The starting design is a 67-residue minibinder that lays its first strand along the edge of a sheet in its target, a putative 3-methyladenine DNA glycosylase from Spiroplasma.

Target: MQNAVVVARELLGKYLVRIINGKKIVCKIIETEAYDGPDDDANHGFNNNRSSRNKTLFWKGGFAHVFLIYGMYYCFNIVTDKTDYPSAVLLRAGEIIIDETVPGFVSTPRLANGPGKLSRYLKITKADDGHALLESSVLYLVEDIVLPTIDITTTSRVNIEYATNFKLKPYRFYITDHKAVSKK

Starting design: DIIKEILRLVKKARGKLGKDKANKFVVYFKKSKDGKSITLNAYERDGKQWKPMSNEDFLEYLKKLLQ

Folding the sequences together gives this model.
């Protein structure tokens, strides 16, 4: 798995698939944020600080890193880079394309247009932390055979007002003008 | 084989059609857990819903889309 900034851009338009009782939920990735290394003061791995909460963040790329925020919301991240380098991509928004668990499912842009909403829709909990996303049969990444051309908007990250040196880094990426984007 | 023709037509559709039409289908490979087989997963947009399609139906869908 490559650097978090590269992966954050490359994940746009790819699918995260959740299998529940043999039924698929297919989520197109619309908005991502990169958290890159021990120098990133918005990153939970800042200064290589390790805790019970962030162990997976230091794994090699390709694993899910899931943590609870404010006691209410799970954030779903994909670990990037090499072992012992704390970096990940946060999935901030997705478009639920298919939900076989809902008869007559109608896709709307508000179903997963925020990191908490995305995780809740896919029924992601802390039990999914450490999940191998490239080898799993129940929670996995796939891409379209030939991705459509997409335009990417690059901005600073959201809700990191406490950060200083990395606060303005252009580490937030989303599909331009997509209605599922969490914050424009 | 049918997969090769599907790949050719998907590439053509994504390259030639406007975003509205090129984004009316979703298609990806899923490799089996044991690594020994690959399945194609294809869906077409039908109004606000996505309809799963067999390989044969998807091939015919792509042919019609590109007429």
């Amino acid at each position: 798995m490559q650097n978090a900034v590269v992966v954050a851009r490359e994940l746009l338009g790819k699918y995260l698939v959740r299998i529940i009782n043999g039924k698929k939920i297919v989520c197109k990735i619309i908005e991502t944020e990169a958290y890159d290394g021990p120098d990133d003061d918005a990153n939970h791995g800042f200064n290589n600080n390790r805790s019970s909460r962030n162990k997976t963040l230091f794994w090699k790329g390709g694993f899910a890193h899931v943590f609870l925020i404010y006691g209410m919301y799970y954030c779903f991240n994909i670990v990037t880079d090499k072992t012992d380098y704390p970096s990940a991509v946060l999935l901030r928004a997705g478009e639920i394309i298919i939900d076989e668990t809902v008869p007559g499912f109608v896709s709307t842009p508000r179903l997963a247009n925020g990191p908490g909403k995305l995780s809740r829709y896919l029924k992601i909990t802390k039990a999914d932390d450490g999940h191998a996303l490239l080898e799993s049969s129940v929670l996995y990444l796939v891409e379209d055979i030939v991705l459509p051309t997409i335009d990417i908007t690059t901005t600073s990250r959201v809700n990191i007002e406490y950060a200083t040196n990395f606060k303005l880094k252009p580490y937030r990426f989303y599909i331009t003008d997509h209605k599922a984007v969490s914050k424009k | 084989d049918i997969i090769k023709e599907i790949l050719r037509l998907v590439k053509k559709a994504r390259g030639k059609l406007g975003k509205d039409k090129a984004n009316k289908f979703v298609v990806y490979f899923k490799k089996s857990k044991d690594g020994k087989s690959i399945t194609l997963n294809a869906y077409e947009r039908d109004g606000k819903q996505w309809k799963p399609m067999s390989n044969e139906d998807f091939l015919e869908y792509l042919k019609k889309l590109l007429q």

In that strand, the binder's Val26 and Tyr28 rest on target Tyr15, Val27 pairs backbones with target Ile145, and Lys30 reaches the backbone of target Ser136. The binder's first helix leans on target Ile145 and Val146, while its Tyr43 and Trp50 cover target Ile98. All structures and outcomes here are computer predictions, and none has been confirmed by experiment.

Q: How does Tyr28His/Gln49Asp, in the first and third strands, compare with the start?

A: It is a poorer predicted binder, with no reliable placement on the target. Tyr28 lies against target Tyr15 and Val142, whereas Gln49 only grazes a loop. The smaller, more polar histidine may suit that hydrophobic patch less well.

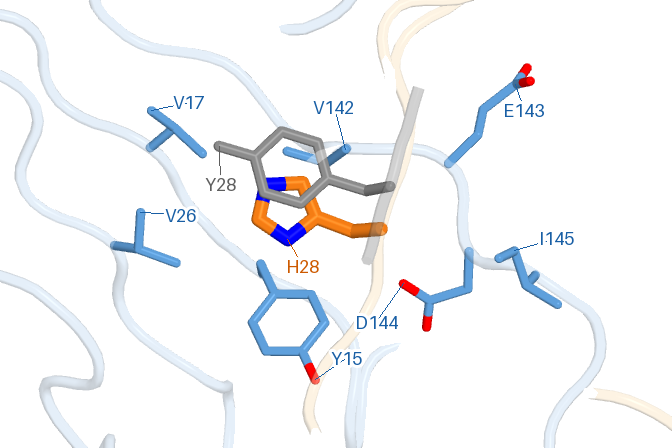
Tyr28His near target Tyr15 and Val142, with the old side chain gray, the new one orange and target residues blue. Here and below, any dashes link polar atoms that lie close in one sampled model; the text goes by what most predictions agree on, which may be fewer bonds.

Q: What does Leu7Glu/Gln49Ala, in the first helix and third strand, do?

A: Predicted binding is about unchanged, so the start remains the current lead. Glu7 touches target Ile145 as leucine does, and Ala49 still brushes target Phe105. Both positions appear to allow some latitude.

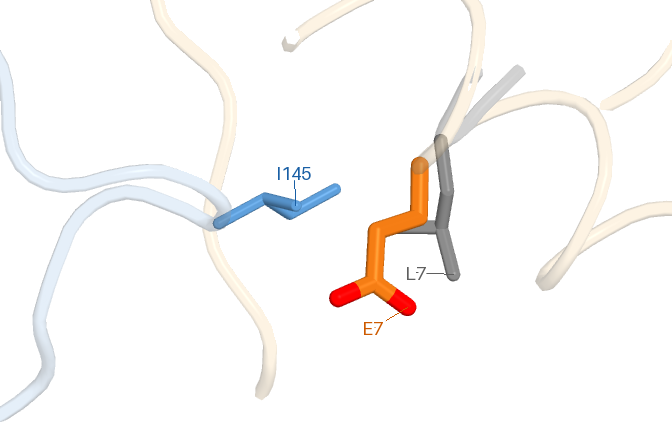
Leu7Glu beside target Ile145.

Q: How does Val26Phe/Lys30Arg, both in the first strand, fare?

A: This variant is a better predicted binder and becomes the current lead. Phe26 keeps valine's contacts with target Tyr15 and Ile97 and extends to target Val26 and Ile98. Arg30 retains lysine's contacts, adding a hydrogen bond to the target's Leu134 backbone and contact with its Val142. Either gain could outweigh the lost salt bridge from binder Lys19 to target Asp151.

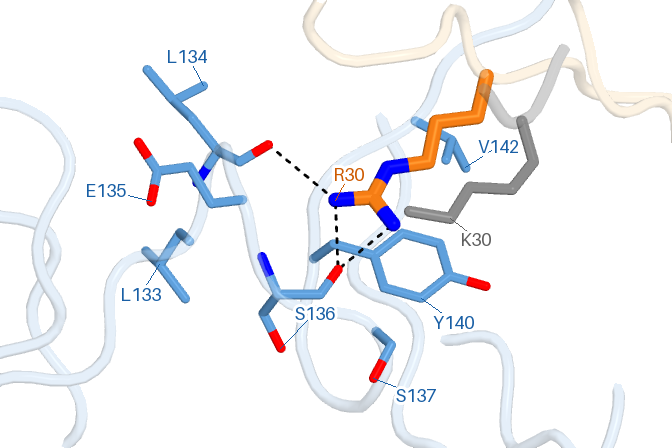
Lys30Arg with target Leu134, Ser136, Tyr140 and Val142.

Q: What follows from Val27Phe/Tyr43Val, in the first and second strands?

A: The result is a far poorer predicted binder that finds no dependable pose. Valine cannot reproduce Tyr43's hydrogen bond to target Glu100 and offers less surface to target Ile98. A ring at 27, where valine just skims target Asp144, may also crowd the strand edge.

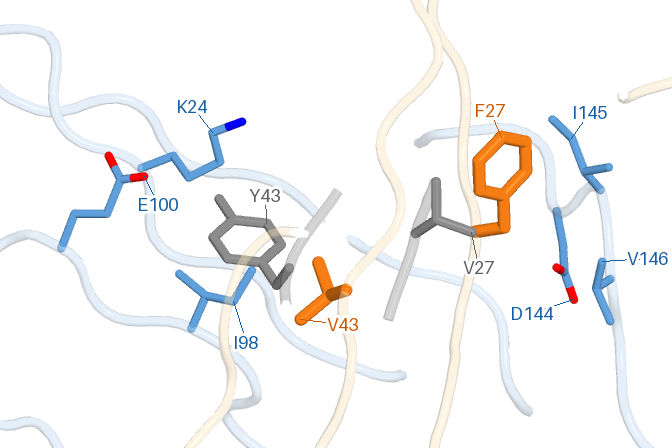
Tyr43Val and Val27Phe with target Ile98, Glu100, Asp144 and Ile145.

Q: And Phe26Ile/Ile38Pro, in those same strands?

A: It makes a poorer predicted binder. Ile26 keeps target Tyr15 and Ile97 but loses target Val26 and Ile98. Position 38 makes no lasting target contact either way, though proline lacks a backbone NH and could disturb the binder's own sheet.

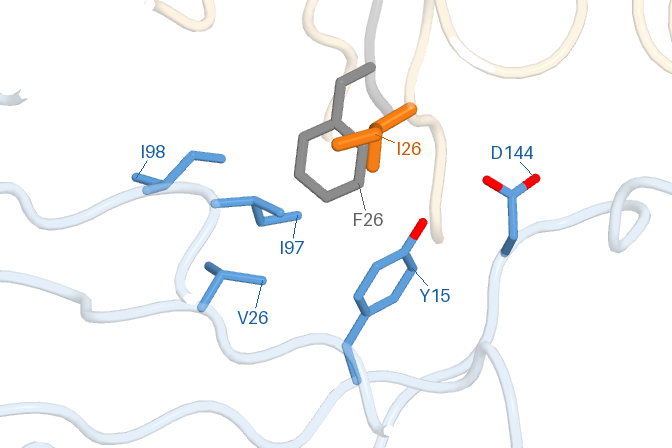
Phe26Ile with target Tyr15, Val26, Ile97 and Ile98.

Q: What is the effect of Gly18Arg/Met53Phe, in the second helix and a loop?

A: A better predicted binder emerges, and both edits join the current lead. Neither position touches the target consistently, before or after, so direct contacts do not explain the gain. Elsewhere, binder Val27 regains its backbone pairing with target Ile145, while binder Arg14 loses its salt bridge to target Asp144.

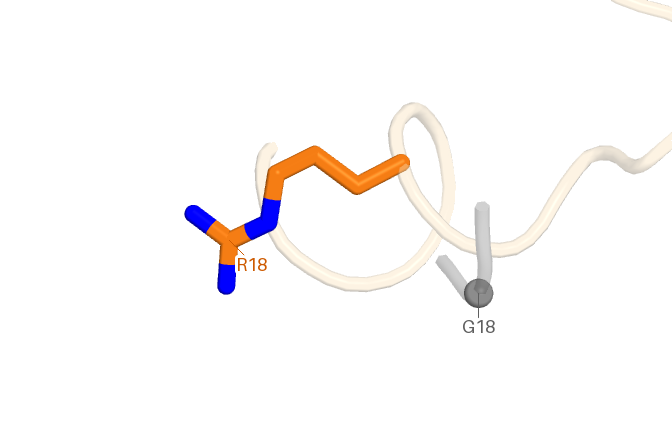
Gly18Arg, with the old binder laid onto the new pose and no target residue close enough to draw.

Q: How does the first strand respond to Val27Gln/Phe29Gln?

A: The variant is a much poorer predicted binder. Gln27 stays paired with target Ile145 and adds a hydrogen bond to target Asp144. Gln29, however, loses phenylalanine's backbone bond to target Glu143 and its contact with Glu143 and Asp144, suggesting looser strand pairing.

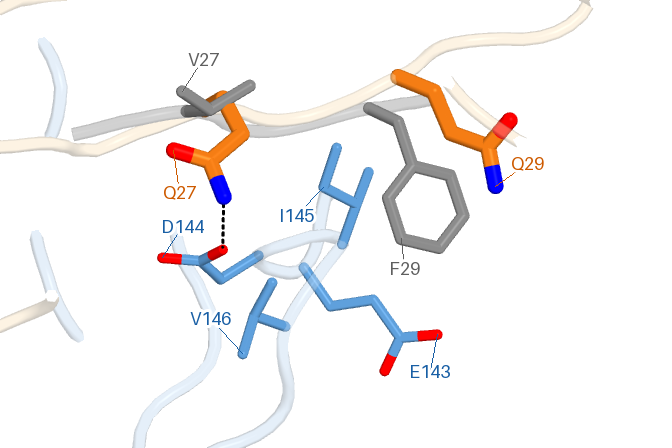
Val27Gln and Phe29Gln along target Glu143 to Val146.

Q: What about Arg30Pro/Gln49His, in the first and third strands?

A: This is a poorer predicted binder. Arg30 hydrogen-bonds to the backbone of target Leu133, Leu134 and Ser136, whereas proline has no donor and only grazes target Tyr140. His49 trades contact with target Gly104 for Val106 and a bond to the Phe105 backbone, apparently without compensating.

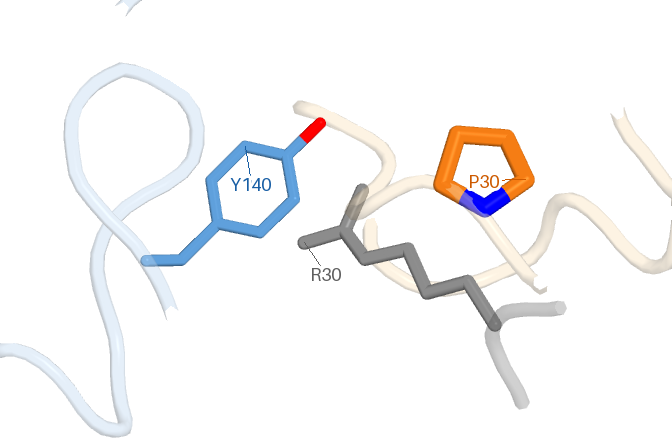
Arg30Pro near target Tyr140, with the old binder laid onto the new pose.

Q: Where does Tyr43Gln/Lys48His, in the second strand and the following loop, leave the design?

A: It leaves a poorer predicted binder. Gln43 still meets target Ile98 but drops the hydrogen bond to target Glu100. His48 gives up lysine's contact with target Val106 and scarcely reaches Phe105. Both replacements are shorter, which may explain the losses.

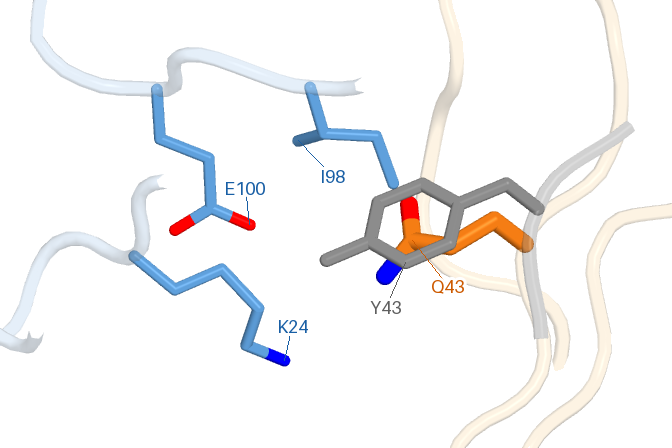
Tyr43Gln with target Lys24, Ile98 and Glu100.

Q: How does Val27Met/Arg30Ile, in the first strand, turn out?

A: It is a far poorer predicted binder. Met27 preserves valine's contacts and adds a backbone bond to target Asp144. Ile30 keeps only target Tyr140, and its hydrocarbon side chain cannot bond to the target loop, a plausible source of the drop.

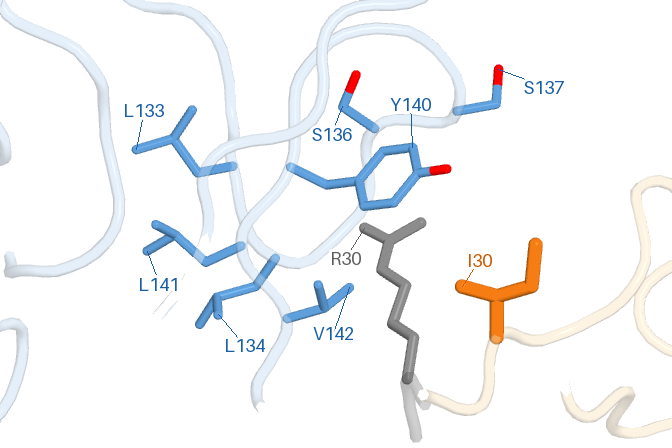
Arg30Ile with target Leu133, Leu134, Ser136, Tyr140 and Val142.

Q: What happens with the neighboring edits Tyr28Arg/Phe29Val?

A: They give a much poorer predicted binder whose position is uncertain. Arginine brings a charge where Tyr28 sits among target Val17, Val26 and Val142, probably a bad match. Valine also offers less surface than Phe29 to target Glu143 through Ile145.

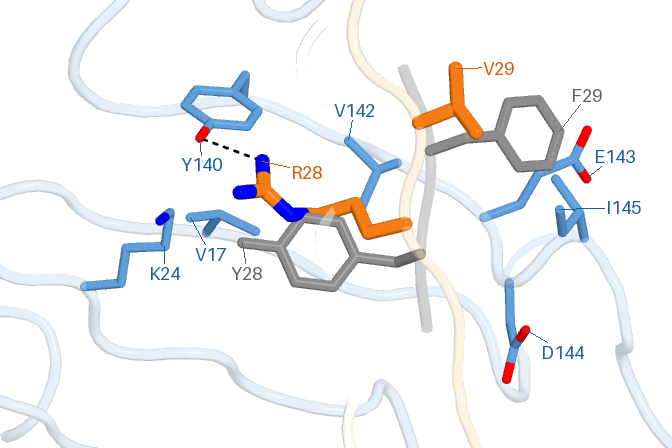
Tyr28Arg and Phe29Val with target Val17, Val142, Glu143 and Ile145.

Q: How does Val27Gln/Tyr28Met/Phe29Lys/Tyr43Asn, across the first two strands, compare?

A: It too is a far poorer predicted binder. Gln27 and Lys29 maintain the backbone pairing, though Lys29 touches less of the target strand than phenylalanine. Met28 exchanges target Val17 for Tyr15. Asn43 loses the bond to target Glu100 and hardly reaches Ile98. No single edit can be blamed.

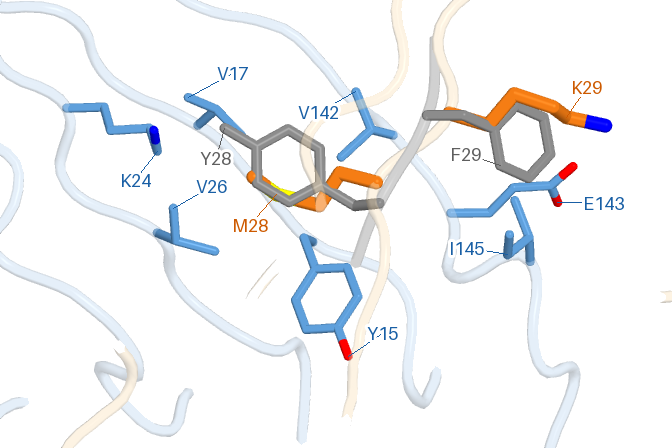
Tyr28Met and Phe29Lys with target Tyr15, Val26, Val142, Glu143 and Ile145.

Q: What comes of Phe26Asp/Asn41Asp, in the first and second strands?

A: The variant is a much poorer predicted binder and cannot be placed with confidence. Asn41 only brushes target Lys24, but Phe26 nestles among target Tyr15, Val26, Ile97 and Ile98, where burying a carboxylate would likely be costly.

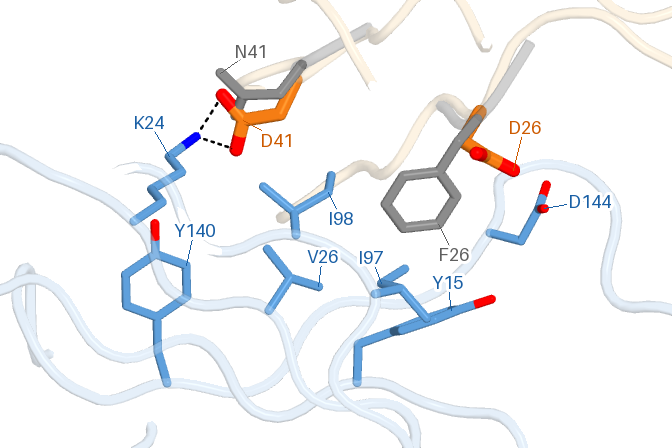
Phe26Asp and Asn41Asp with target Tyr15, Lys24, Val26, Ile97 and Ile98.

Q: And Leu17Tyr/Tyr28Glu/Asn41Trp/Trp50Phe, spanning the second helix and all three strands?

A: This is a far poorer predicted binder, again lacking a trustworthy pose. Glu28 puts a charge at the target's valine patch. The other edits enlarge side chains beside target Val146 and Lys24 and shrink the ring over target Ile98, so several causes are possible.

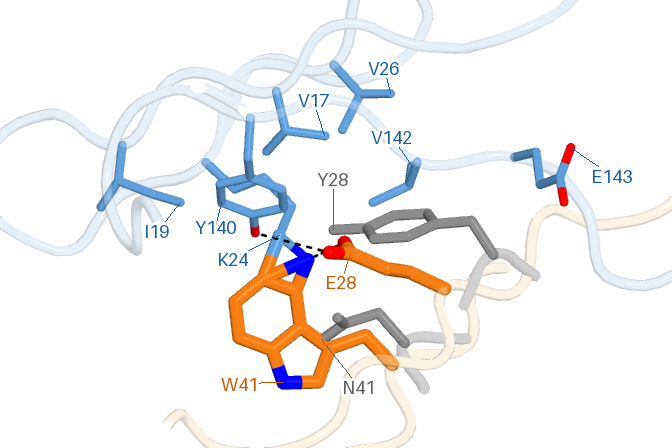
Tyr28Glu and Asn41Trp with target Val17, Lys24, Val26 and Val142.

Q: What does Phe26Tyr/Phe29Tyr, adding a hydroxyl to each first-strand ring, do?

A: It yields a much poorer predicted binder. Tyr26 loses target Val26 and Ile98, while Tyr29 loses the backbone bond to target Glu143 and touches only Ile145. The hydroxyls may force the rings to settle differently.

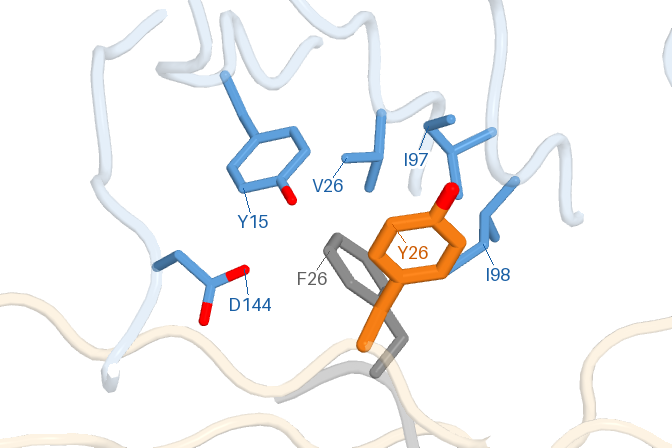
Phe26Tyr with target Tyr15, Val26, Ile97 and Ile98.

Q: How does Phe26Leu/Tyr28Leu/Phe29Lys/Glu60Asn, in the first strand and third helix, fare?

A: It is a better predicted binder, and all four edits pass into the current lead. Both leucines contact target Tyr15 and Asp144, with Leu26 keeping Ile97 and Leu28 keeping Val142, although the rings' other contacts disappear. Lys29 retains the backbone bond to target Glu143 and adds a salt bridge to it. Position 60 stays out of contact. Lys29 also appears in a much poorer variant, without that bridge, so its value may depend on its neighbors.

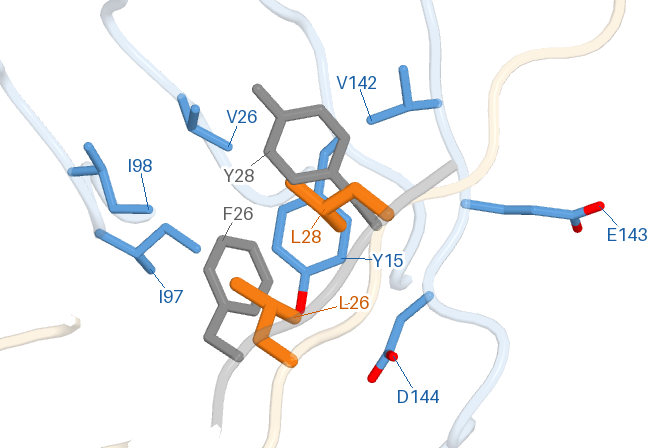
Tyr28Leu and Phe26Leu with target Tyr15, Ile97, Val142 and Asp144.

Q: What results from Lys21Ile/Val27Ala, in the second helix and first strand?

A: The pair makes a better predicted binder, now the current lead. Ile21 settles against target Val146, where lysine has no stable contact. Ala27 releases Val146 but keeps its backbone bonds to target Asp144 and Ile145. Binder Val10 and Arg18 also reach Val146, and Arg18 replaces Arg14 in bonding to the Ile145 backbone. The smaller alanine may make room for the helices.

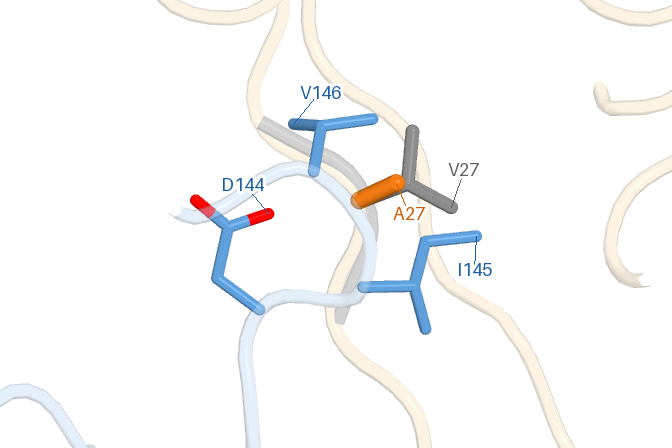
Val27Ala with target Asp144, Ile145 and Val146.

Q: How does Arg30Leu/Tyr43Phe, in the first and second strands, compare?

A: It is a far poorer predicted binder. Leu30 still touches target Tyr140 and Val142, and Phe43 target Ile98, but arginine's bonds to the target loop and tyrosine's bond, now to target Lys24, vanish. Binder Lys29 also loses its salt bridge. Hydrophobic contact alone seems insufficient here.

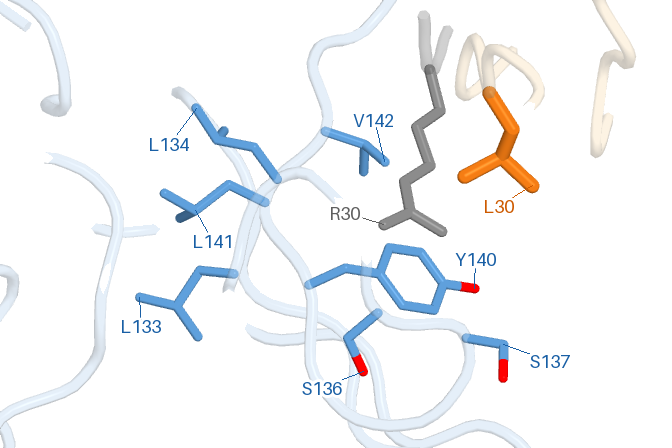
Arg30Leu with target Leu133, Leu134, Ser136, Tyr140 and Val142.

The best design overall is the Lys21Ile/Val27Ala variant, a far better predicted binder than the start, with a confidently modelled interface. Its full set of edits is Gly18Arg/Lys21Ile/Val26Leu/Val27Ala/Tyr28Leu/Phe29Lys/Lys30Arg/Met53Phe/Glu60Asn.

Final design: DIIKEILRLVKKARGKLRKDIANKFLALKRKSKDGKSITLNAYERDGKQWKPFSNEDFLNYLKKLLQ

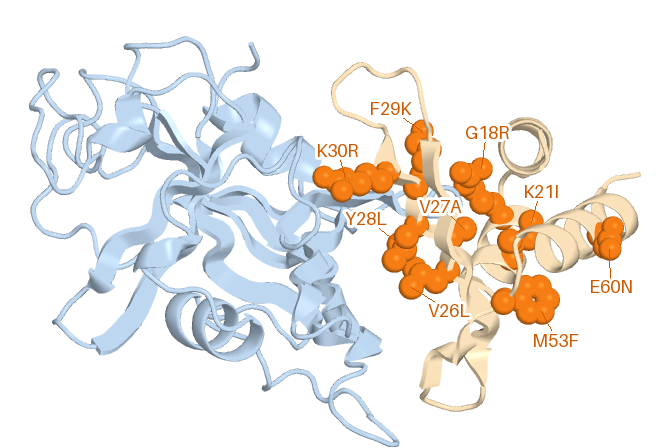
The final complex, with the target pale blue, the binder pale orange and side chains that differ from the start as orange spheres.

Because every variant combines edits, preferences at single positions are inferences. The predictions favor a binder strand paired through positions 27 and 29 with target Glu143 to Ile145, with a small side chain at 27 and either phenylalanine or a salt-bridging lysine at 29. They favor leucine or phenylalanine at 26 and leucine or tyrosine at 28, over the hydrophobic patch around target Tyr15, Ile97 and Val142.

On the flanks, they favor Arg30 bonding to the backbone of the target's Leu133 to Ser136 loop, Tyr43 combining contact on target Ile98 with a hydrogen bond, and nonpolar helix residues such as Ile21 around target Val146. They disfavor charges at 26 or 28, side chains larger than valine at 27, and replacements that remove the hydrogen bonding of Arg30 or Tyr43.